# Reading a helical binder against a DUF3106 protein, one mutation at a time

One phenylalanine gives this target site its character: a greasy aromatic ring on a helix, with polar and positively charged neighbours close by. The target is a DUF3106 domain-containing protein from Alteromonadales, and the sequence shown may be one domain of it. The binder is a minibinder built from three helices.

Target sequence: MKIKTLLTSSLLAISLTASLTVSANQVAGANKTNPLAIPLQAHTAKDMWESFFNQCWSYDFVEKEELESSLTAWQKRNANRWQVYWLLLEQAADQNEAFNASYTKFKKQSLARAQQQAKSQHAKFDEAGKKQLCDKLVVMLNDPRSDLPEDTTKKTQKKNQEGVAVIGK

Starting binder sequence: EDDEEEEEEFEVILDSYFKDGPDLVVIYFFKYFFIRIFKRFDPDVDEDVLEELKEEFEEELEEIEEE

Here is the predicted structure of the unmutated complex.
Amino acid sequence: MKIKTLLTSSLLAISLTASLTVSANQVAGANKTNPLAIPLQAHTAKDMWESFFNQCWSYDFVEKEELESSLTAWQKRNANRWQVYWLLLEQAADQNEAFNASYTKFKKQSLARAQQQAKSQHAKFDEAGKKQLCDKLVVMLNDPRSDLPEDTTKKTQKKNQEGVAVIGK
Amino acid sequence: EDDEEEEEEFEVILDSYFKDGPDLVVIYFFKYFFIRIFKRFDPDVDEDVLEELKEEFEEELEEIEEE
């Protein structure tokens, strides 16, 4: 009944070739995953964390120094990984107009959705509840479990994170 | 294990929708982002809260698919 991970991954890689056309990375046909899937997920995650931060930043009852410090820590931990992913996405967009069109819509929708989600989630609570959400955000941003997803689908394993060197020239 | 299923589902969603419906991709990614965050950071979260969140995303997805 349940699809095994390996079988599902193989089917996805085949489909990805037809979807992105610009990605010559799939010429070998053995690529089981979309090389932009993790970068796109990371983009969404970054938009969410920063949008929840901005929602909390708008309040006068929040400990601003602690909140700002938590986002700074998160950004510092994730700067190199995000730079790698951002370059991959921008290069793919430069190389293919169809991808660029979809990616432009994705970026706009991801940010708008993140902002709307942060606003609507906070709207469910009074001031005390809003403050509690912001206190939780501080804890999460300081916790490495909130870090951007690691690219483990490309056999990167525990390879030293030389992402910029791998992607940039 | 749960992360593996999410990863596989993300790739299916991307293959199926990114070209023509990047807004659908965004909604799916946000759904799994929130479920993952609740499971990782609040293991005592009420299952009814998680189910309500899932229903909200599924309702939104159905509305978009009907356009």

That phenylalanine is the target's F106. In the starting design, the binder's F18, P22, V25, V26 and F29 all rest against it. Further along binder helix 2, F30, F33 and F34 cover the target's M48 and its surroundings, while R40 and F41 reach the target's R145. Binder helix 3 adds charge, with E56 pairing with K124 and E60 with R113.

Structures and outcomes alike are computed, not measured: each verdict reflects how a structure prediction model rates that variant's interface. Whether any of these designs really binds is unknown. Each design below is compared with the template, meaning the best design so far.

## 1. D15L/F34Y

Q: Two binder positions change. D15, on helix 1, has no steady contact with the target. F34, on helix 2, packs against the target's M48, F52 and Q117. What do a leucine at 15 and a tyrosine at 34 do?

A: The pair is predicted to be damaging, so the template stays. The model gives no placement reliable enough to read new contacts from. One possible reason is that tyrosine brings a polar hydroxyl to a spot lined by the greasy M48 and F52, though D15L may share the blame.

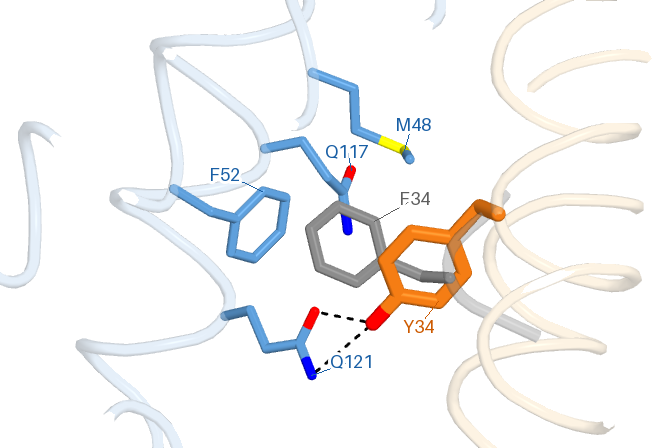
Close-up of F34Y, with the old side chain in gray, the new one in orange and the target's M48, F52, Q117 and Q121 in blue. The close-ups each come from a single predicted structure, whose polar contacts are dashed; a bond that most other predictions lack is treated as absent in the text.

## 2. V12I/D15Y

Q: Both mutations sit on binder helix 1, where neither V12 nor D15 holds a steady contact with the target. Does it matter if they become isoleucine and tyrosine?

A: It does, by the model's reckoning: the design is predicted to be harmful, and the template is kept. The binder's position becomes too uncertain to interpret. Since neither original residue touches the target, the contacts offer no explanation.

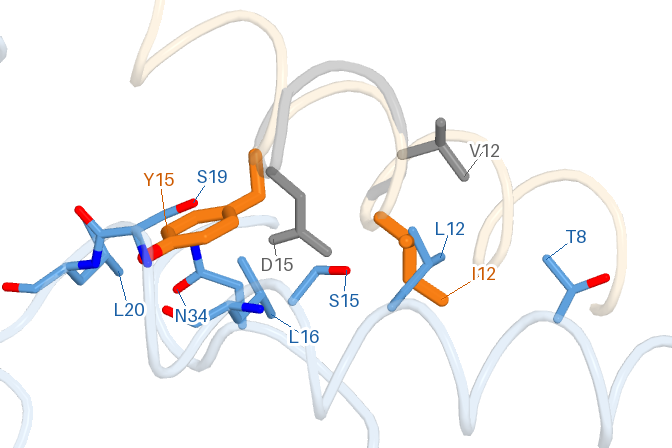
Close-up of D15Y and V12I, with the variant laid onto the earlier design's pose, near the target's T8, L12, S15, L16, S19, L20 and N34.

## 3. E5D/D15T/F29W

Q: E5 and D15 on binder helix 1 make no steady target contact. F29 on helix 2 lies against the target's L40, Q41, T44 and F106. What follows when they become aspartate, threonine and tryptophan?

A: This design is predicted to be damaging and is set aside. No dependable pose emerges, so the new contacts stay unknown. Tryptophan is bulkier than phenylalanine and may not fit the space F29 fills, but the three mutations cannot be separated.

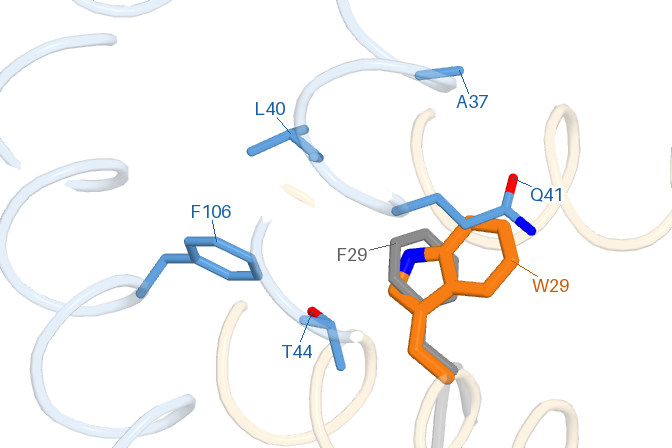
Close-up of F29W beside the target's A37, L40, Q41, T44 and F106.

## 4. S16E/L61I

Q: S16 is on binder helix 1 and L61 on helix 3, and neither steadily touches the target. Can a glutamate and an isoleucine there change anything?

A: Yes: the pair is predicted to be advantageous and becomes the new template. Neither new residue gains a steady target contact. Instead the whole pose shifts, so that the binder's E11 now packs on the target's N34 and its side chain hydrogen-bonds to N34's backbone, while I37 lets go of M140. Why the shift helps is not clear from the contacts.

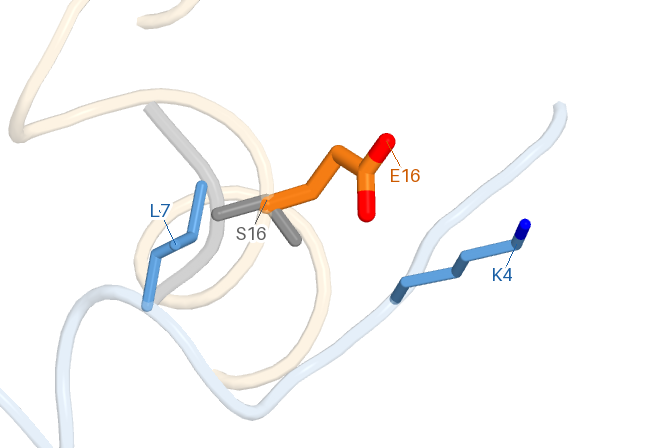
Close-up of S16E with the target's K4 and L7.

## 5. E7N/F29Y/F41R

Q: In the template, E7 on binder helix 1 packs on and hydrogen-bonds to the target's T152. F29 covers L40, Q41, T44 and F106, and F41, late in helix 2, packs against M140, D143, R145 and S146. What do asparagine, tyrosine and arginine do in their places?

A: Together they are predicted to be severely damaging, and the template is unchanged. The modelled pose cannot be trusted in detail. A likely contributor is F41R, which swaps a greasy ring for a positive charge close to the target's own R145.

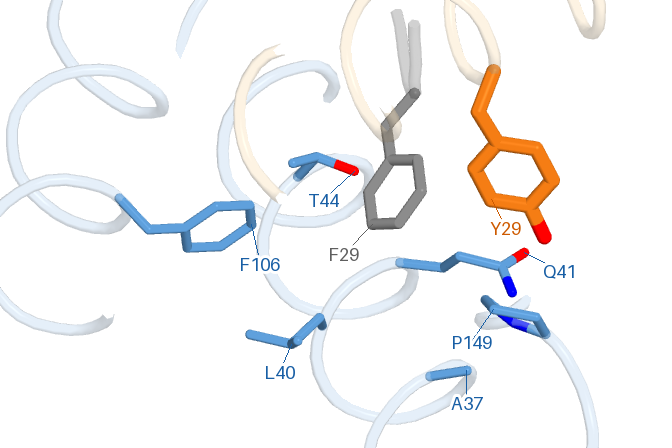
Close-up of F29Y, with the variant laid onto the earlier design's pose, by the target's A37, L40, Q41, T44, F106 and P149.

## 6. E7H/F18W/F41H

Q: E7 and F41 hold the contacts just described. F18, on binder helix 1, packs against the target's L40, F99, S102, Y103 and F106, and its backbone hydrogen-bonds to S102. How does the design fare with histidine, tryptophan and histidine?

A: It is predicted to be very harmful, so nothing is carried forward. Again there is no reliable pose. F18 has close neighbours on many sides, and the larger tryptophan may be too big for that space, although three mutations arrive at once.

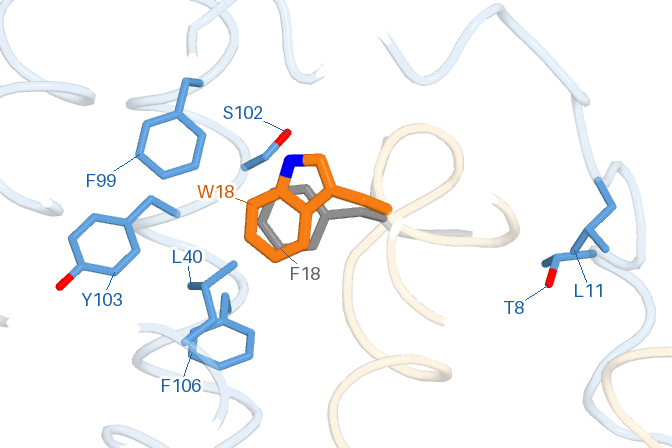
Close-up of F18W among the target's T8, L11, L40, F99, S102, Y103 and F106.

## 7. D15Q/V26Y/R40Q

Q: D15 has no steady target contact. On binder helix 2, V26 packs on the target's F106, Q109, S110 and R113, while R40 hydrogen-bonds to R145 through its backbone and to R145's backbone through its side chain. What happens with glutamine, tyrosine and glutamine?

A: The combination is predicted to be highly damaging, and the template holds. The model does not settle on an arrangement worth reading. Tyrosine is far larger than valine, so crowding at position 26 is a reasonable suspicion, not an isolated cause.

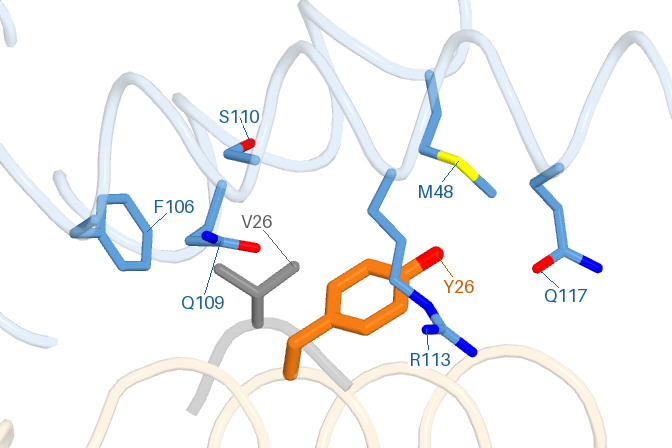
Close-up of V26Y, with the variant laid onto the earlier design's pose, against the target's M48, F106, Q109, S110, R113 and Q117.

## 8. E59K/E60K

Q: Both mutations reverse charge on binder helix 3. E59 makes no steady target contact, whereas E60 forms a salt bridge with the target's R113. What does turning both into lysine do?

A: The design is predicted to be helpful and becomes the template. K59 still touches nothing steadily, and K60 hydrogen-bonds to the target's Q117. The pose shifts: the binder's D23 takes up a salt bridge with R113, and E7 loses its hydrogen bond to T152. D23 may make up for the charge pair lost at 60, but the contacts do not fully account for the gain.

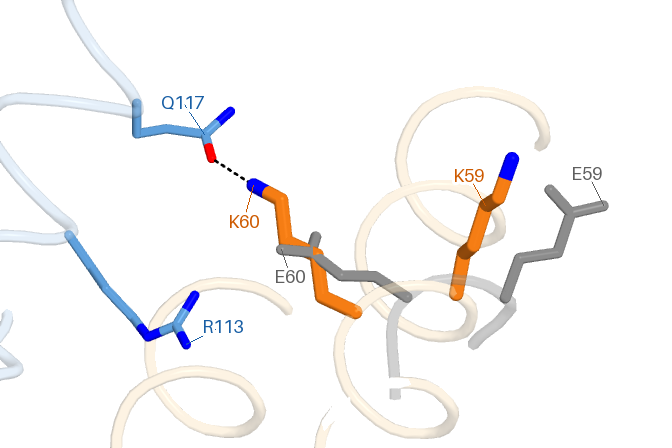
Close-up of E60K and E59K with the target's R113 and Q117.

## 9. V25S/F41H

Q: Binder V25 packs on the target's F106, and F41 on M140, D143, R145 and S146, both from helix 2. What do serine and histidine bring?

A: This design is predicted to be severely harmful, and the template remains. The pose is too doubtful to list new contacts. Both mutations replace a greasy side chain with a more polar one, which probably weakens the packing, but their shares cannot be told apart.

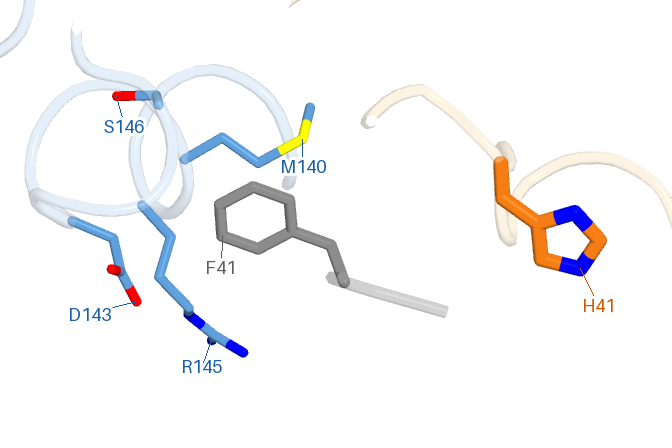
Close-up of F41H, with the variant laid onto the earlier design's pose, near the target's M140, D143, R145 and S146.

## 10. F10Y/F33R/F41W

Q: Three binder phenylalanines change. F10 packs on the target's Q41, F33 on A45, M48 and W49, and F41 on M140, D143, R145 and S146. Can tyrosine, arginine and tryptophan stand in?

A: Not according to the model, where the trio is predicted to be extremely damaging. The template is kept, and no firm pose is available. F33R looks the most disruptive on chemical grounds, as it puts a charge against a largely greasy patch, but that is an inference from a mixed design.

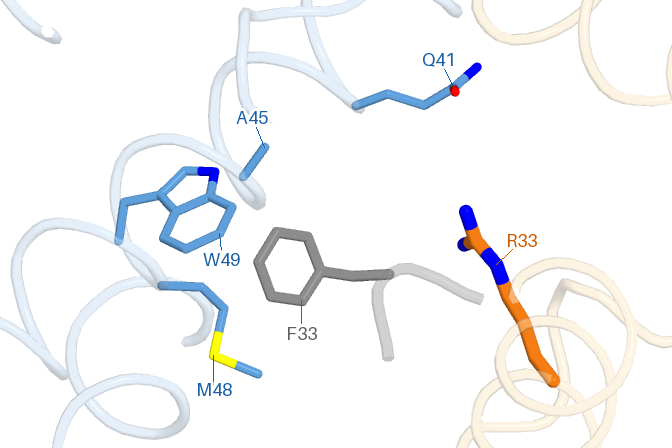
Close-up of F33R, with the variant laid onto the earlier design's pose, by the target's Q41, A45, M48 and W49.

## 11. F10S/E11L/I27Q

Q: On binder helix 1, F10 packs on the target's Q41, while E11 packs on T33 and N34 and hydrogen-bonds to N34's backbone. On helix 2, I27 packs on R113. What is the effect of serine, leucine and glutamine?

A: The effect is predicted to be strongly harmful, and the design is dropped. Its placement is left unresolved. Leucine's side chain cannot make the hydrogen bond that E11 makes, which may be part of the cost.

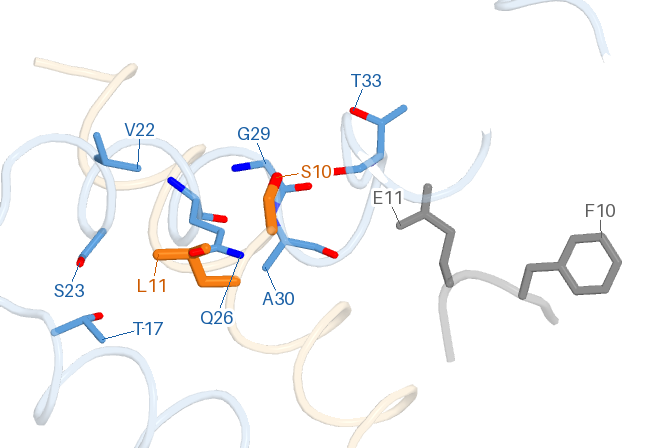
Close-up of E11L and F10S, with the variant laid onto the earlier design's pose, around the target's T17, V22, S23, Q26, G29, A30 and T33.

## 12. I27V/F30Q

Q: Both positions are on binder helix 2. I27 packs on the target's R113, and F30 packs on T44, M48, S110, R113 and A114. What if they become valine and glutamine?

A: The pair is predicted to be advantageous and is carried forward as the template. V27 keeps its contact with R113. Q30 touches fewer residues, M48 and R113, but its side chain hydrogen-bonds to R113's backbone, something phenylalanine's cannot do and a plausible source of the gain. The pose also shifts: I37 regains M140, and D23 loses its salt bridge with R113.

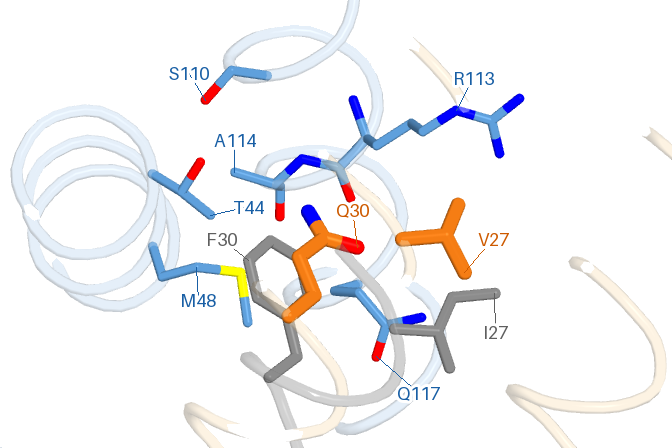
Close-up of F30Q and I27V with the target's T44, M48, S110, R113, A114 and Q117.

## 13. R36T/R40W

Q: On binder helix 2, R36 only grazes the target's Q41, while R40 makes its two hydrogen bonds with R145, one from its backbone and one from its side chain. What do threonine and tryptophan change?

A: The design is predicted to be damaging, so the template stands. T36 has no steady contact. W40 keeps the backbone hydrogen bond and packs on R145, but the side-chain hydrogen bond is gone, which probably costs something. A regained salt bridge between D23 and R113, in a shifted pose, does not rescue the result.

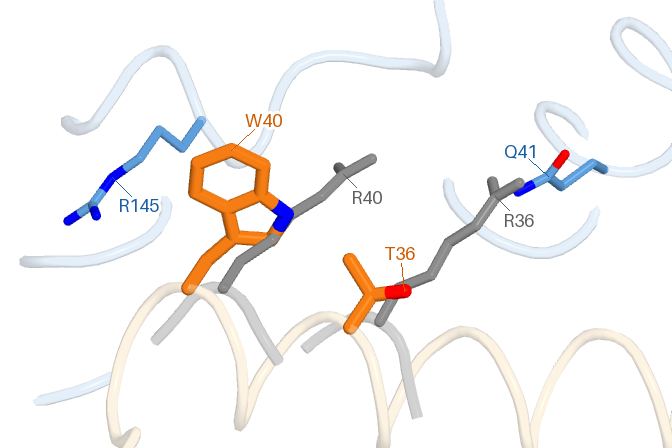
Close-up of R40W and R36T with the target's Q41 and R145.

## 14. E7Q/D23E/D42Y

Q: E7, on binder helix 1, now makes only marginal contact with the target's Q41. D23, at the start of helix 2, packs on Q109, and D42, in the loop after that helix, has no steady target contact. What do glutamine, glutamate and tyrosine do?

A: They are predicted to be helpful together, and this design becomes the template. Q7 packs on the target's I38 and hydrogen-bonds to Q41, E23 keeps Q109, and Y42 packs on K136. I37 loses M140. The new contacts at 7 and 42 may explain the gain, but nothing here divides the credit.

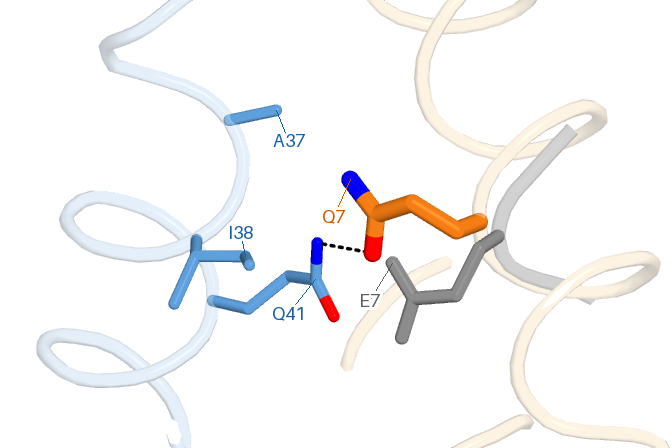
Close-up of E7Q beside the target's A37, I38 and Q41.

## 15. Y42D/K60L

Q: Y42, in the binder's loop, packs on the target's K136, and K60, on helix 3, lightly brushes Q117. What if position 42 returns to aspartate and 60 becomes leucine?

A: The change is predicted to be tolerated, with no real difference in ranking, so the template is retained. D42 loses K136, and L60 brushes Q117 just as lightly. In the shifted pose, Q7 leaves I38 and F29 leaves F106. The contact with K136 may therefore matter little, unless K60L offsets its loss.

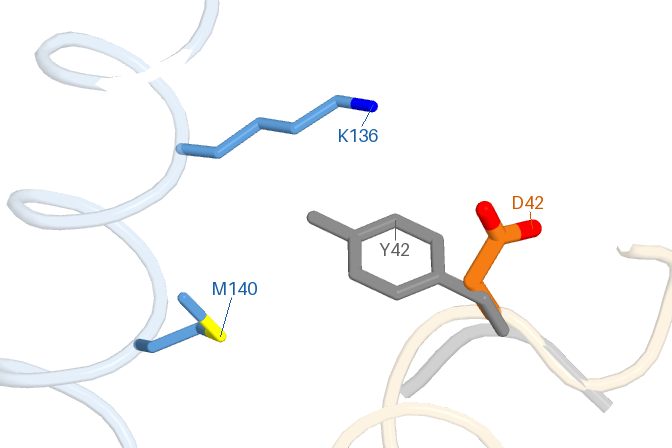
Close-up of Y42D with the target's K136 and M140.

## 16. I37L/E65L

Q: I37, on binder helix 2, packs on the target's W49. E65, near the end of helix 3, has no steady target contact. Does leucine at both places matter?

A: Hardly: the pair is predicted to be harmless, neither gaining nor losing ground, and the template stays. L37 packs on M140 instead of W49, L65 remains without contact, and Q7 loses I38. Isoleucine and leucine are similar in size and greasiness, which fits the flat result.

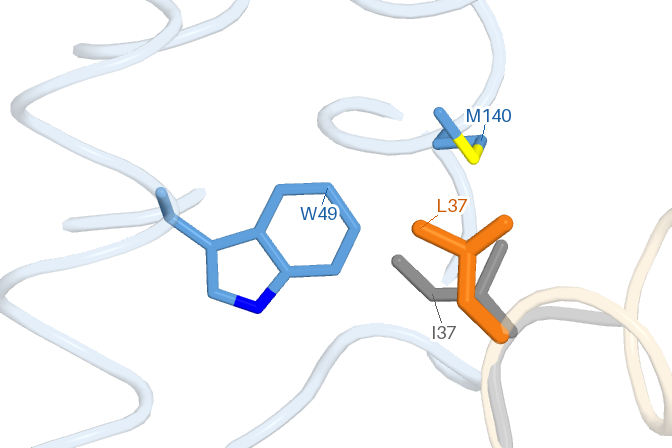
Close-up of I37L with the target's W49 and M140.

## 17. V12E/D15A/F34M

Q: V12 and D15, on binder helix 1, have no steady target contact. F34 packs on the target's M48, F52 and Q117. What do glutamate, alanine and methionine do?

A: The trio is predicted to be tolerated, on a par with the template, which is kept. E12 and A15 still make no steady contact, while M34 packs on M48, F52 and Q121. Elsewhere, I37 gains M140, F41's backbone hydrogen-bonds to K136, and K60 hydrogen-bonds to Q117. Against that, Q7 loses I38, F29 loses F106, and Q30 loses its hydrogen bond to R113's backbone. Methionine is greasy too, so it can plausibly stand in for phenylalanine here.

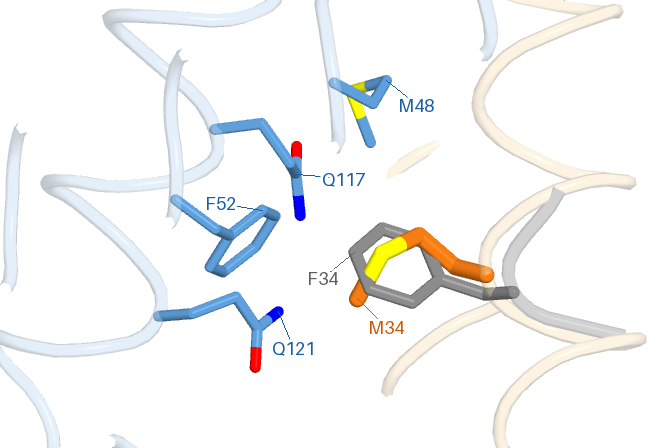
Close-up of F34M with the target's M48, F52, Q117 and Q121.

## The best design

Q: Which design finishes on top?

A: The one carrying E7Q, S16E, D23E, I27V, F30Q, D42Y, E59K, E60K and L61I. It is predicted to be far better than the starting design, and its modelled interface is confident.

Final binder sequence: EDDEEEQEEFEVILDEYFKDGPELVVVYFQKYFFIRIFKRFYPDVDEDVLEELKEEFEKKIEEIEEE

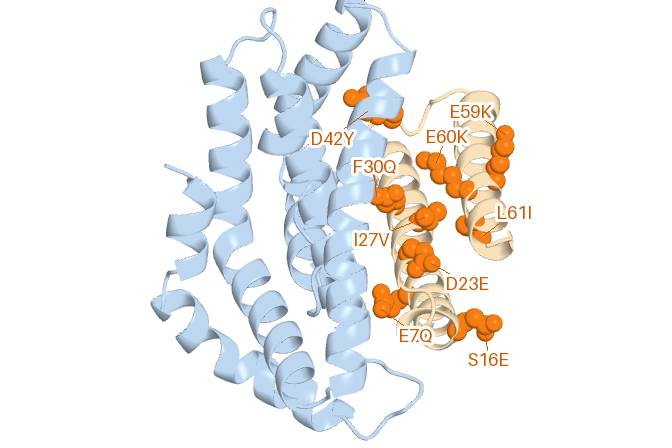
The whole final complex, with the target in pale blue, the binder in pale orange and the side chains that differ from the start as orange spheres.

## What this target wants from a binder

Q: Which binder positions carry the interface, and what should they hold?

A: The predictions favor a greasy surface around the target's F106, built from F18, P22, V25, V26 and F29. Every design that alters F18, V25, V26 or F29 ranks lower, whether the newcomer is larger or more polar, though always alongside other mutations. P22 is never tested. F33, against A45, M48 and W49, also looks best left greasy. Position 34 seems looser, since methionine is tolerated there while tyrosine appears only in a damaging pair.

At the far end of helix 2, the predictions favor phenylalanine at 41, as arginine, histidine and tryptophan all appear in severely damaging designs. They also favor arginine at 40, whose side chain hydrogen-bonds to R145's backbone.

Q: Where does polarity help?

A: At the edges, and where a partner is available. Glutamine at 30 can reach R113's backbone, glutamine at 7 can reach Q41, and glutamate at 11 can reach N34's backbone. On helix 3, lysine at 59 and 60 comes with a predicted gain, even though it gives up a salt bridge. Each of these belongs to a group of mutations, so the credit stays shared.

Q: What is best avoided?

A: The predictions disfavor charged or polar replacements in the greasy core, and oversized rings where a smaller side chain already fits. Distance from the target is no guarantee of safety either: D15 touches nothing steadily, yet four of the five designs that change it rank lower, for reasons the contacts do not show.